# Nanobody changes against a Chloroflexota ester cyclase

A helical glutamate, with an aspartate on one side and a phenylalanine on the other, puts charge directly beside a hydrophobic patch on our target, an ester cyclase from Chloroflexota. The binder is a nanobody. All structures and outcomes here are computed, and none has been checked by experiment.

Target sequence: MSNQQYKTIVRRVNEEAFSADGDLSVIDEFVAADLVDHTAPPHLQHGNASLKELALIWRRAFPDLKVTVHDIVAEDDLVVIAWSGGGTHLGELMGIPPTGKSGWMSGITFNRMQDGRIVERWGNNDQVGLFIQLGLMPAPAAG

Starting nanobody: DVQLQASGGGSVQAGGSLRLSCVASQNISSSNIMGWYRQVPGSQRERVALILEDLILYAGSVEGRFTISRDNAKNSIYLQMNNLKPEDSAVYYCRAGLGESYWGQGTQVTVSS

Predicted structure:
Amino acid sequence: MSNQQYKTIVRRVNEEAFSADGDLSVIDEFVAADLVDHTAPPHLQHGNASLKELALIWRRAFPDLKVTVHDIVAEDDLVVIAWSGGGTHLGELMGIPPTGKSGWMSGITFNRMQDGRIVERWGNNDQVGLFIQLGLMPAPAAG
Amino acid sequence: DVQLQASGGGSVQAGGSLRLSCVASQNISSSNIMGWYRQVPGSQRERVALILEDLILYAGSVEGRFTISRDNAKNSIYLQMNNLKPEDSAVYYCRAGLGESYWGQGTQVTVSS
């Protein structure tokens, strides 16, 4: 498969799964059943079913959730995206009651490809920045 | 609800051809994942062909013999199956990603040796 095809797959998976009006079937088609997702909470790190559950958790917490891939590079079997996502916190997020506030975060996610499917994910995102925006964490003290 | 209606199955001799059609009850676009799957009794469904924008994927066992196509004006996808073999005998299902995943009712393909 070409690097452009890999980029299309990874962009569509991330934008569709983590946008409230997106098509979750991208996970069934393009994410391996034995996925390892190092970015997820420990109980959701294995399998494409876990990625689908993670997507549903974020969608339920943010009914207007939108994720956009801004930059994407590919080399060999590796695709790396720079993305941002956010919305309004109107539902429960992993036991946290809705705050009613809006927020966003950015992230960088590495995706390993095999046979047209994502088999491994890792990276980082600015979840602390999001939680500060939602009033769930204090901003770092000035000076 | 979205409904998918698959048709075009039947019985043919090995080496023959069939054309499957799948019509969606809702408008489709090139950005929607569409595909064909097949299942024999006692086995899991396997992906035969998938189309998304200009991305087209085929199972290795059908590559070069099957062609998926899409006609958005008719809300339809097609599977042209050439040089059919007995091992292609299965119930064929179409699938569409329209916010959620929807499946058609299968259409039987039977290839005699």
């Amino acid at each position: 498969m070409s690097n452009q095809q890999y980029k299309t797959i990874v962009r569509r998976v991330n934008e569709e799964a983590f946008s409230a009006d997106g098509d979750l079937s991208v996970i069934d088609e393009f994410v391996a059943a034995d996925l390892v997702d190092h970015t997820a909470p420990p109980h959701l790190q294995h399998g494409n079913a876990s990625l689908k559950e993670l997507a549903l958790i974020w969608r339920r917490a943010f009914p207007d959730l939108k994720v956009t891939v801004h930059d994407i590079v590919a080399e060999d079997d590796l695709v790396v995206i720079a993305w941002s996502g956010g919305g309004t916190h109107l539902g429960e997020l992993m036991g946290i009651p809705p705050t009613g506030k809006s927020g966003w975060m950015s992230g960088i996610t590495f995706n390993r490809m095999q046979d047209g499917r994502i088999v491994e994910r890792w990276g980082n995102n600015d979840q602390v920045g999001l939680f500060i925006q939602l009033g769930l964490m204090p901003a770092p003290a000035a000076g | 609800d979205v409904q998918l209606q698959a048709s075009g199955g039947g019985s043919v001799q090995a080496g023959g051809s069939l054309r499957l059609s799948c019509v969606a009850s809702q408008n489709i676009s090139s950005s929607n994942i569409m595909g064909w799957y097949r299942q024999v009794p006692g086995s899991q469904r396997e992906r035969v062909a998938l189309i998304l924008e200009d991305l087209i994927l085929y199972a290795g066992s059908v590559e070069g013999r099957f062609t998926i196509s899409r006609d958005n004006a008719k809300n339809s996808i097609y599977l042209q199956m050439n040089n059919l073999k007995p091992e292609d005998s299965a119930v064929y299902y179409c699938r569409a990603g329209l916010g959620e995943s929807y499946w058609g009712q299968g259409t039987q393909v039977t290839v005699s040796s």

Residues are numbered sequentially along each chain, without an antibody numbering scheme. Each variant is built on and compared with the incumbent, the design leading at that point. Changes always refer to the nanobody.

At the start, framework Tyr37 hydrogen-bonds to target Glu29, while framework Arg47 and CDR3 Arg95 form salt bridges with it. CDR2 leucines cover target Phe30, and CDR2 Glu53 pairs with target Arg12.

## p.Leu52Tyr + p.Leu57Arg

How does CDR2 respond to p.Leu52Tyr + p.Leu57Arg? The calculation strongly disfavors the pair. Leu52 rests against target Arg12 and Phe30, and Leu57 against target Met1, but the variant cannot be placed reliably. Added bulk or charge may disturb these hydrophobic contacts, though neither change is isolated.

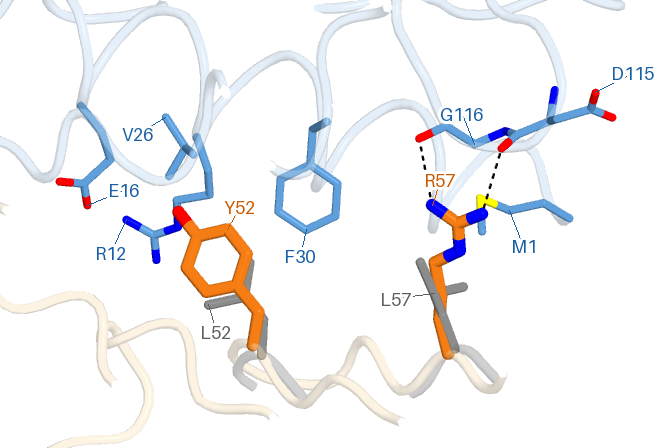
The p.Leu52Tyr + p.Leu57Arg changes near target Met1, Arg12 and Phe30, with old side chains gray, new ones orange and target residues blue. These views use one predicted model apiece and draw its polar contacts as dashes; the text follows the consensus of the predictions, so the two can differ.

## p.Leu57Ser + p.Gly99Ser + p.Ser101Asp

What follows from p.Leu57Ser + p.Gly99Ser + p.Ser101Asp? The variant is expected to be a much weaker binder, and its docking is uncertain. In the incumbent's CDR3, Gly99 skims target residues 22–24 and Ser101 grazes target Ser25. Aspartate may be unwelcome near this acidic stretch, or serine may cover target Met1 less well than Leu57 does.

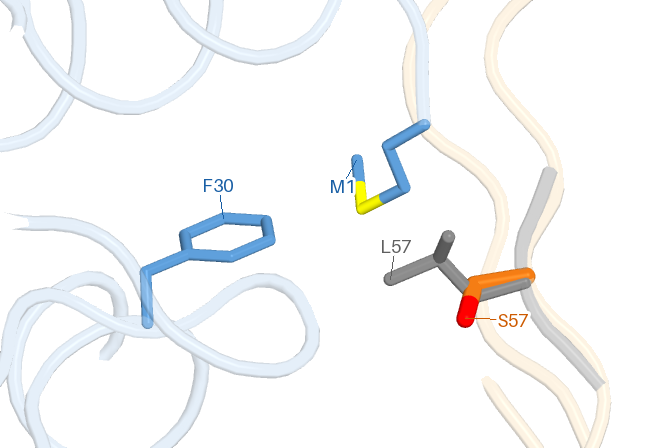
The p.Leu57Ser change beside target Met1 and Phe30, overlaid on the incumbent's pose.

## p.Leu55Tyr + p.Gly97Asn + p.Ser101Asn

Where does p.Leu55Tyr + p.Gly97Asn + p.Ser101Asn finish? It comes out far behind in the prediction, without a dependable binding mode. CDR2 Leu55 nestles among target Gln5, Ile9 and Phe30, where tyrosine might fit poorly. Gly97 and Ser101 only brush the target, but their replacements could also be responsible.

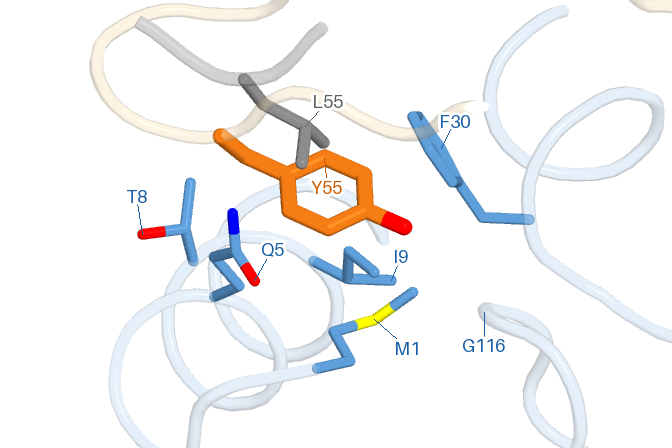
The p.Leu55Tyr change among target Gln5, Ile9 and Phe30.

## p.Gly97Tyr

What does p.Gly97Tyr do in CDR3? It is predicted to be harmful. Glycine lightly touches target Asp23 and Ser25, whereas tyrosine lies against Ser25, Val26 and Glu29 and hydrogen-bonds to Glu29. However, binder Ile33 loses contact with that glutamate, and binder Glu53 loses its salt bridge to target Arg12. The local gains apparently fail to repay the losses elsewhere.

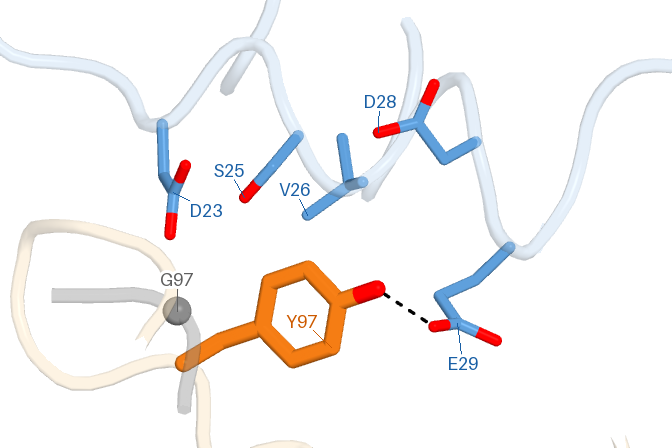
The p.Gly97Tyr change near target Ser25, Val26 and Glu29.

## p.Gly97Leu

And p.Gly97Leu at the same position? This is heavily disfavored by the calculation, which finds no trustworthy placement. The loop may need glycine's small size or flexibility beside target Asp23 and Ser25. The contacts do not explain why leucine fares worse than tyrosine.

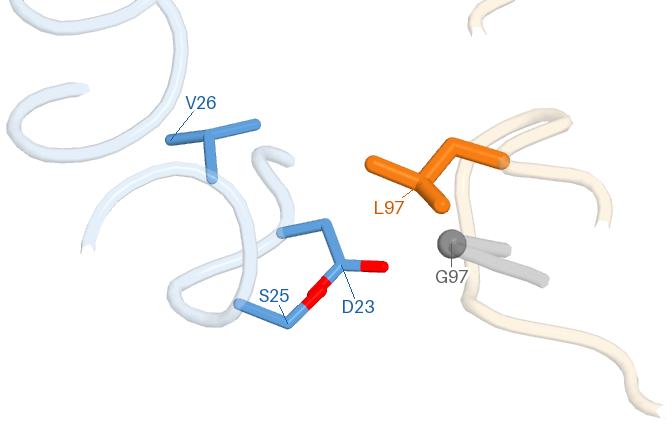
The p.Gly97Leu change near target Asp23, Ser25 and Val26.

## p.Gly97Leu + p.Glu100Arg

How does p.Gly97Leu + p.Glu100Arg compare with the incumbent? It is expected to bind far more weakly. CDR3 Glu100 grazes target Asp23, so arginine could in principle offer a complementary charge. The complex remains unresolved, however, and the leucine alone is enough to produce that result.

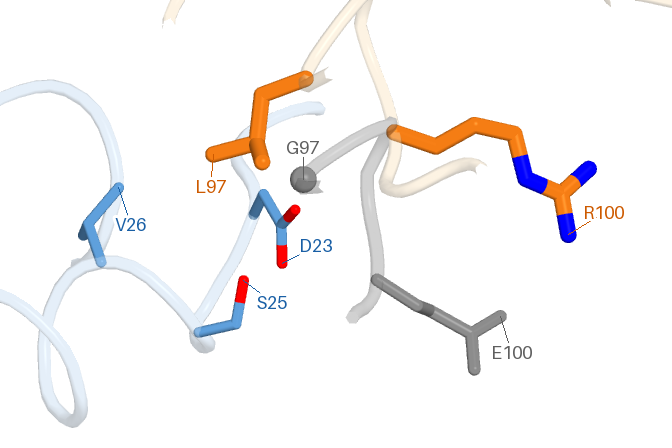
The p.Gly97Leu + p.Glu100Arg changes near target Asp23 and Ser25.

## p.Met34Leu + p.Gly97Leu + p.Glu100Arg

What happens with p.Met34Leu + p.Gly97Leu + p.Glu100Arg? The trio is predicted to be very harmful, again leaving the orientation in doubt. CDR1 Met34 has no persistent target contact, and replacing it does not rescue the CDR3 changes. The starting design remains the incumbent.

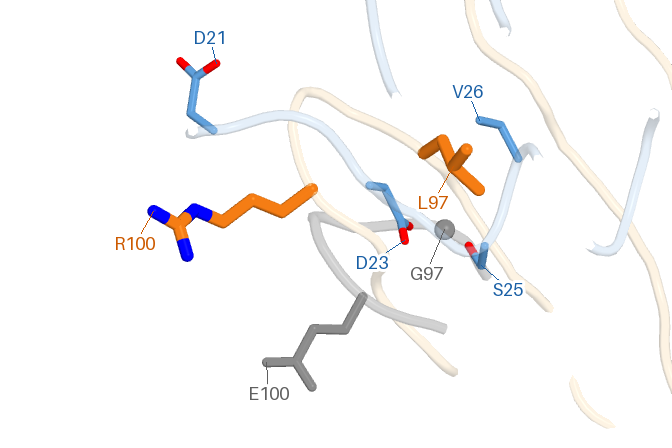
The p.Gly97Leu + p.Glu100Arg changes near target Asp21, Asp23 and Ser25.

## p.Ile33Asn

What is the effect of p.Ile33Asn in CDR1? It comes out far ahead in the prediction and becomes the incumbent. Isoleucine leans on target Val26, Glu29 and Phe30; asparagine instead hydrogen-bonds to target Asp23 and Ser25.

CDR3 also engages differently. The Gly99 backbone hydrogen-bonds to target Asp23 and the Leu24 backbone, and Ser101 bonds to target Asp28, although Arg95 loses its salt bridge to Asp28. A small amide probably suits this polar edge and lets the neighboring loop settle against it.

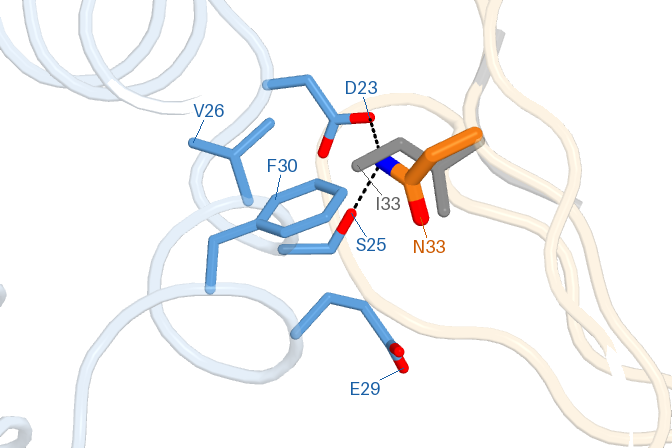
The p.Ile33Asn change with target Asp23, Ser25, Val26, Glu29 and Phe30.

## p.Ser31His + p.Arg95Phe + p.Ser101Thr

How does p.Ser31His + p.Arg95Phe + p.Ser101Thr fare? The calculation favors it, and all three changes are carried forward. CDR1 His31 keeps serine's backbone hydrogen bond to target Arg12, while adding packing against Arg12 and hydrogen bonds to Arg12 and Glu16. Phe95 still contacts target Glu29 but gives up the salt bridge, and Thr101 preserves the bond to target Asp28.

Elsewhere, binder Glu53 gains a salt bridge to target Arg11, and Asn33 loses its bond to target Asp23. Histidine's polar ring plausibly helps, but the credit cannot be divided.

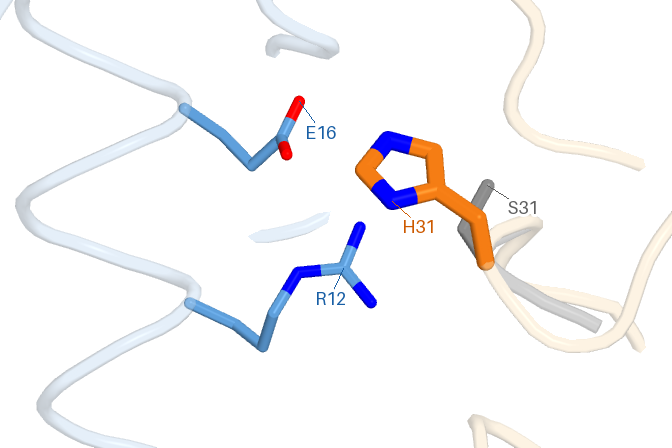
The p.Ser31His change beside target Arg12 and Glu16.

## p.Leu50Val + p.Phe95Leu

What comes of p.Leu50Val + p.Phe95Leu? This variant is expected to be a stronger binder and takes over as incumbent. CDR2 Val50 keeps leucine's contacts with target Glu29 and Phe30, while Leu95 only grazes Glu29. Binder Asn33 now rests against Glu29, and the Ile56 backbone hydrogen-bonds to target Gln5. The smaller side chains may jointly allow closer seating.

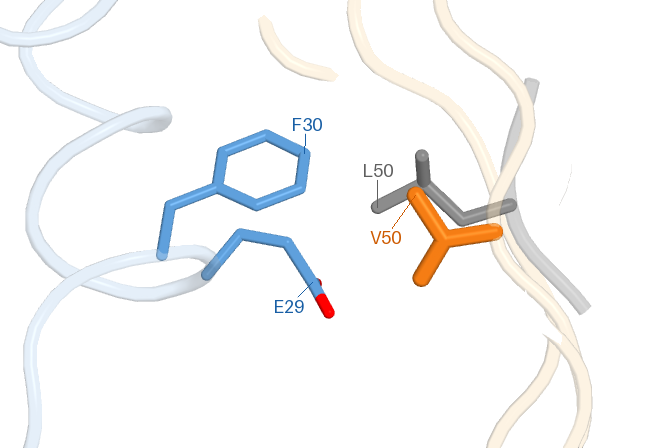
The p.Leu50Val change beside target Glu29 and Phe30.

## p.Leu57Ser + p.Glu100Met + p.Thr101Ile

Where does p.Leu57Ser + p.Glu100Met + p.Thr101Ile stand? It falls far behind in the prediction, with no credible docking. Isoleucine lacks the hydroxyl that Thr101 can offer target Asp28, and serine shortens the side chain facing target Met1. Either could matter, as could replacing Glu100, which only skirts target Asp23 and Ser25.

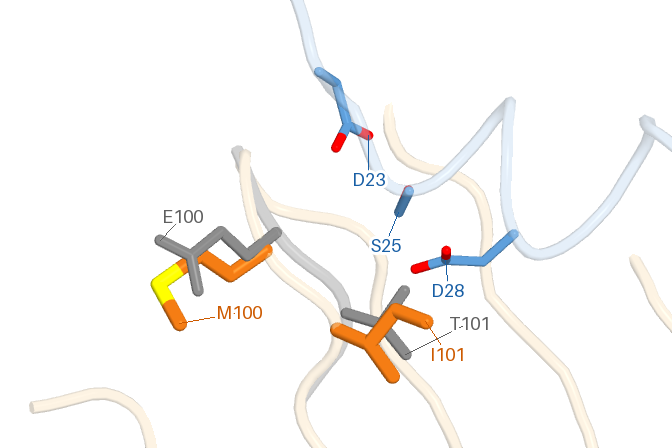
The p.Thr101Ile + p.Glu100Met changes near target Asp23, Ser25 and Asp28, overlaid on the incumbent's pose.

## p.Leu52Ile

What does the isomer swap p.Leu52Ile do? It is predicted to be harmful. Isoleucine retains the contacts with target Arg12 and Phe30, and binder Tyr37 even gains a hydrogen bond to target Arg117. These contacts do not explain the decline, though branching nearer the backbone may fit less well.

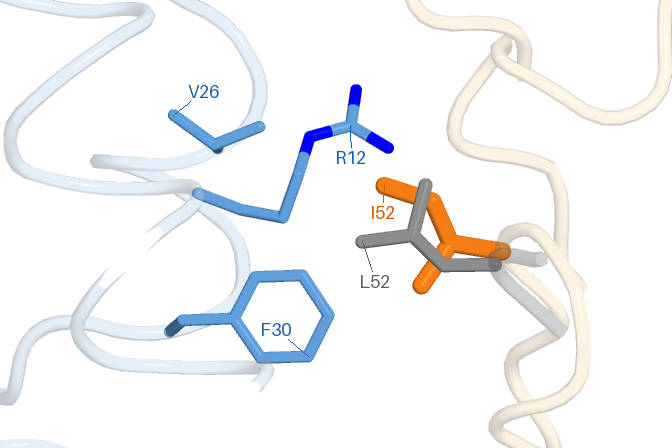
The p.Leu52Ile change near target Arg12, Val26 and Phe30.

## p.Leu52Tyr + p.Leu98Val + p.Thr101Gly

How is p.Leu52Tyr + p.Leu98Val + p.Thr101Gly judged? The calculation strongly disfavors it and cannot settle on a placement. Tyrosine may crowd target Arg12 and Phe30, while glycine has no side chain to bond with target Asp28. CDR3 Leu98 makes only glancing contact with target Asp23, but its replacement cannot be cleared either.

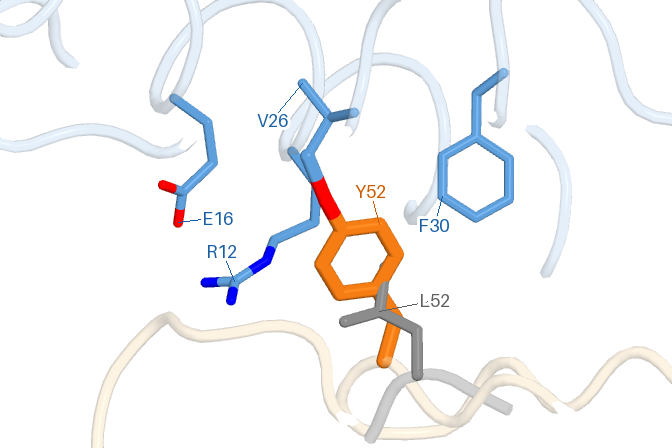
The p.Leu52Tyr change near target Arg12, Glu16 and Phe30.

## p.Ile56Asp + p.Leu57Met + p.Gly97Tyr

What is the outcome of p.Ile56Asp + p.Leu57Met + p.Gly97Tyr? A much weaker binder is expected, with no reliable arrangement of the complex. The CDR2 changes alter residues that meet target Gln5 and Met1. Tyr97 was already disfavored alone in the starting design, so it may contribute here.

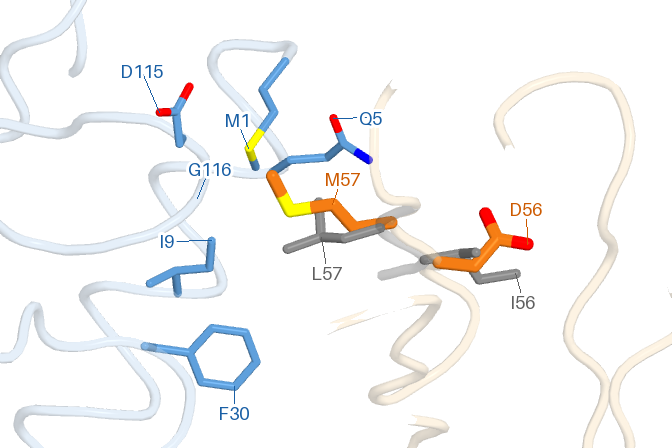
The p.Leu57Met + p.Ile56Asp changes near target Met1 and Gln5, overlaid on the incumbent's pose.

## p.Gly99Trp

What does p.Gly99Trp bring to CDR3? It is predicted to be very harmful. The backbone hydrogen bond with target Leu24 survives, but the one to target Asp23 disappears, and the ring adds no steady contact. Glycine probably lets the loop approach in a way tryptophan cannot.

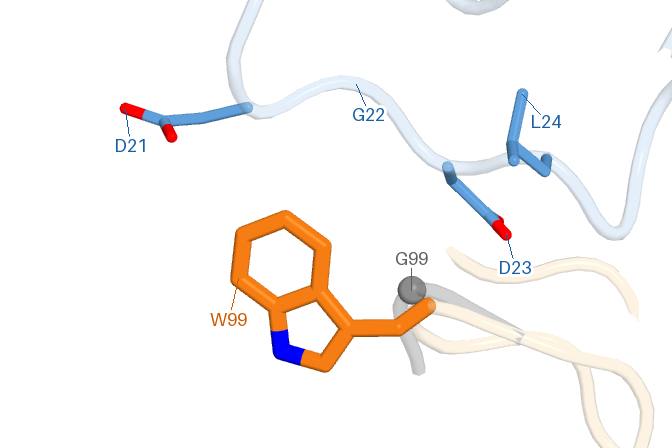
The p.Gly99Trp change beside target Asp21, Gly22, Asp23 and Leu24.

## The resulting design

The overall best carries p.Ser31His + p.Ile33Asn + p.Leu50Val + p.Arg95Leu + p.Ser101Thr. It comes out far ahead of the start in the prediction, with a confidently modelled interface.

Final nanobody: DVQLQASGGGSVQAGGSLRLSCVASQNISSHNNMGWYRQVPGSQRERVAVILEDLILYAGSVEGRFTISRDNAKNSIYLQMNNLKPEDSAVYYCLAGLGETYWGQGTQVTVSS

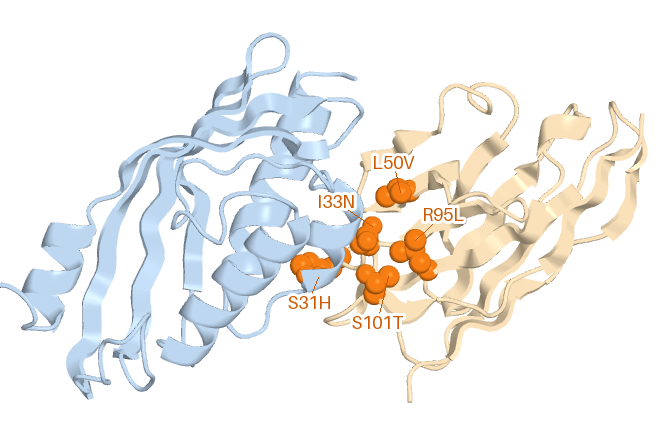
The final complex, with the target pale blue, the binder pale orange and side chains that differ from the start as orange spheres.

## What this target wants

The predictions favor aliphatic side chains around target Phe30: binder Val50, Leu52 and Leu55, with Leu57 covering target Met1. At 52, leucine is preferred even to its isomer. Target Glu29 is held by binder Tyr37 and Arg47, while position 95 can do without a positive charge. Target Arg12 is met by binder Glu53 and His31, which also reaches target Glu16.

Along target residues 23–28, the predictions favor small polar partners and backbone hydrogen bonds. Binder Asn33, facing target Ser25, is the clearest single gain, accompanied by Gly99 against the target loop and a hydroxyl at 101 for target Asp28.

They argue against bulky replacements for Gly97 and Gly99. Tyrosine at 52 or 55, replacing Leu57 and removing the hydroxyl at 101 also look risky, although those changes appear only in combinations.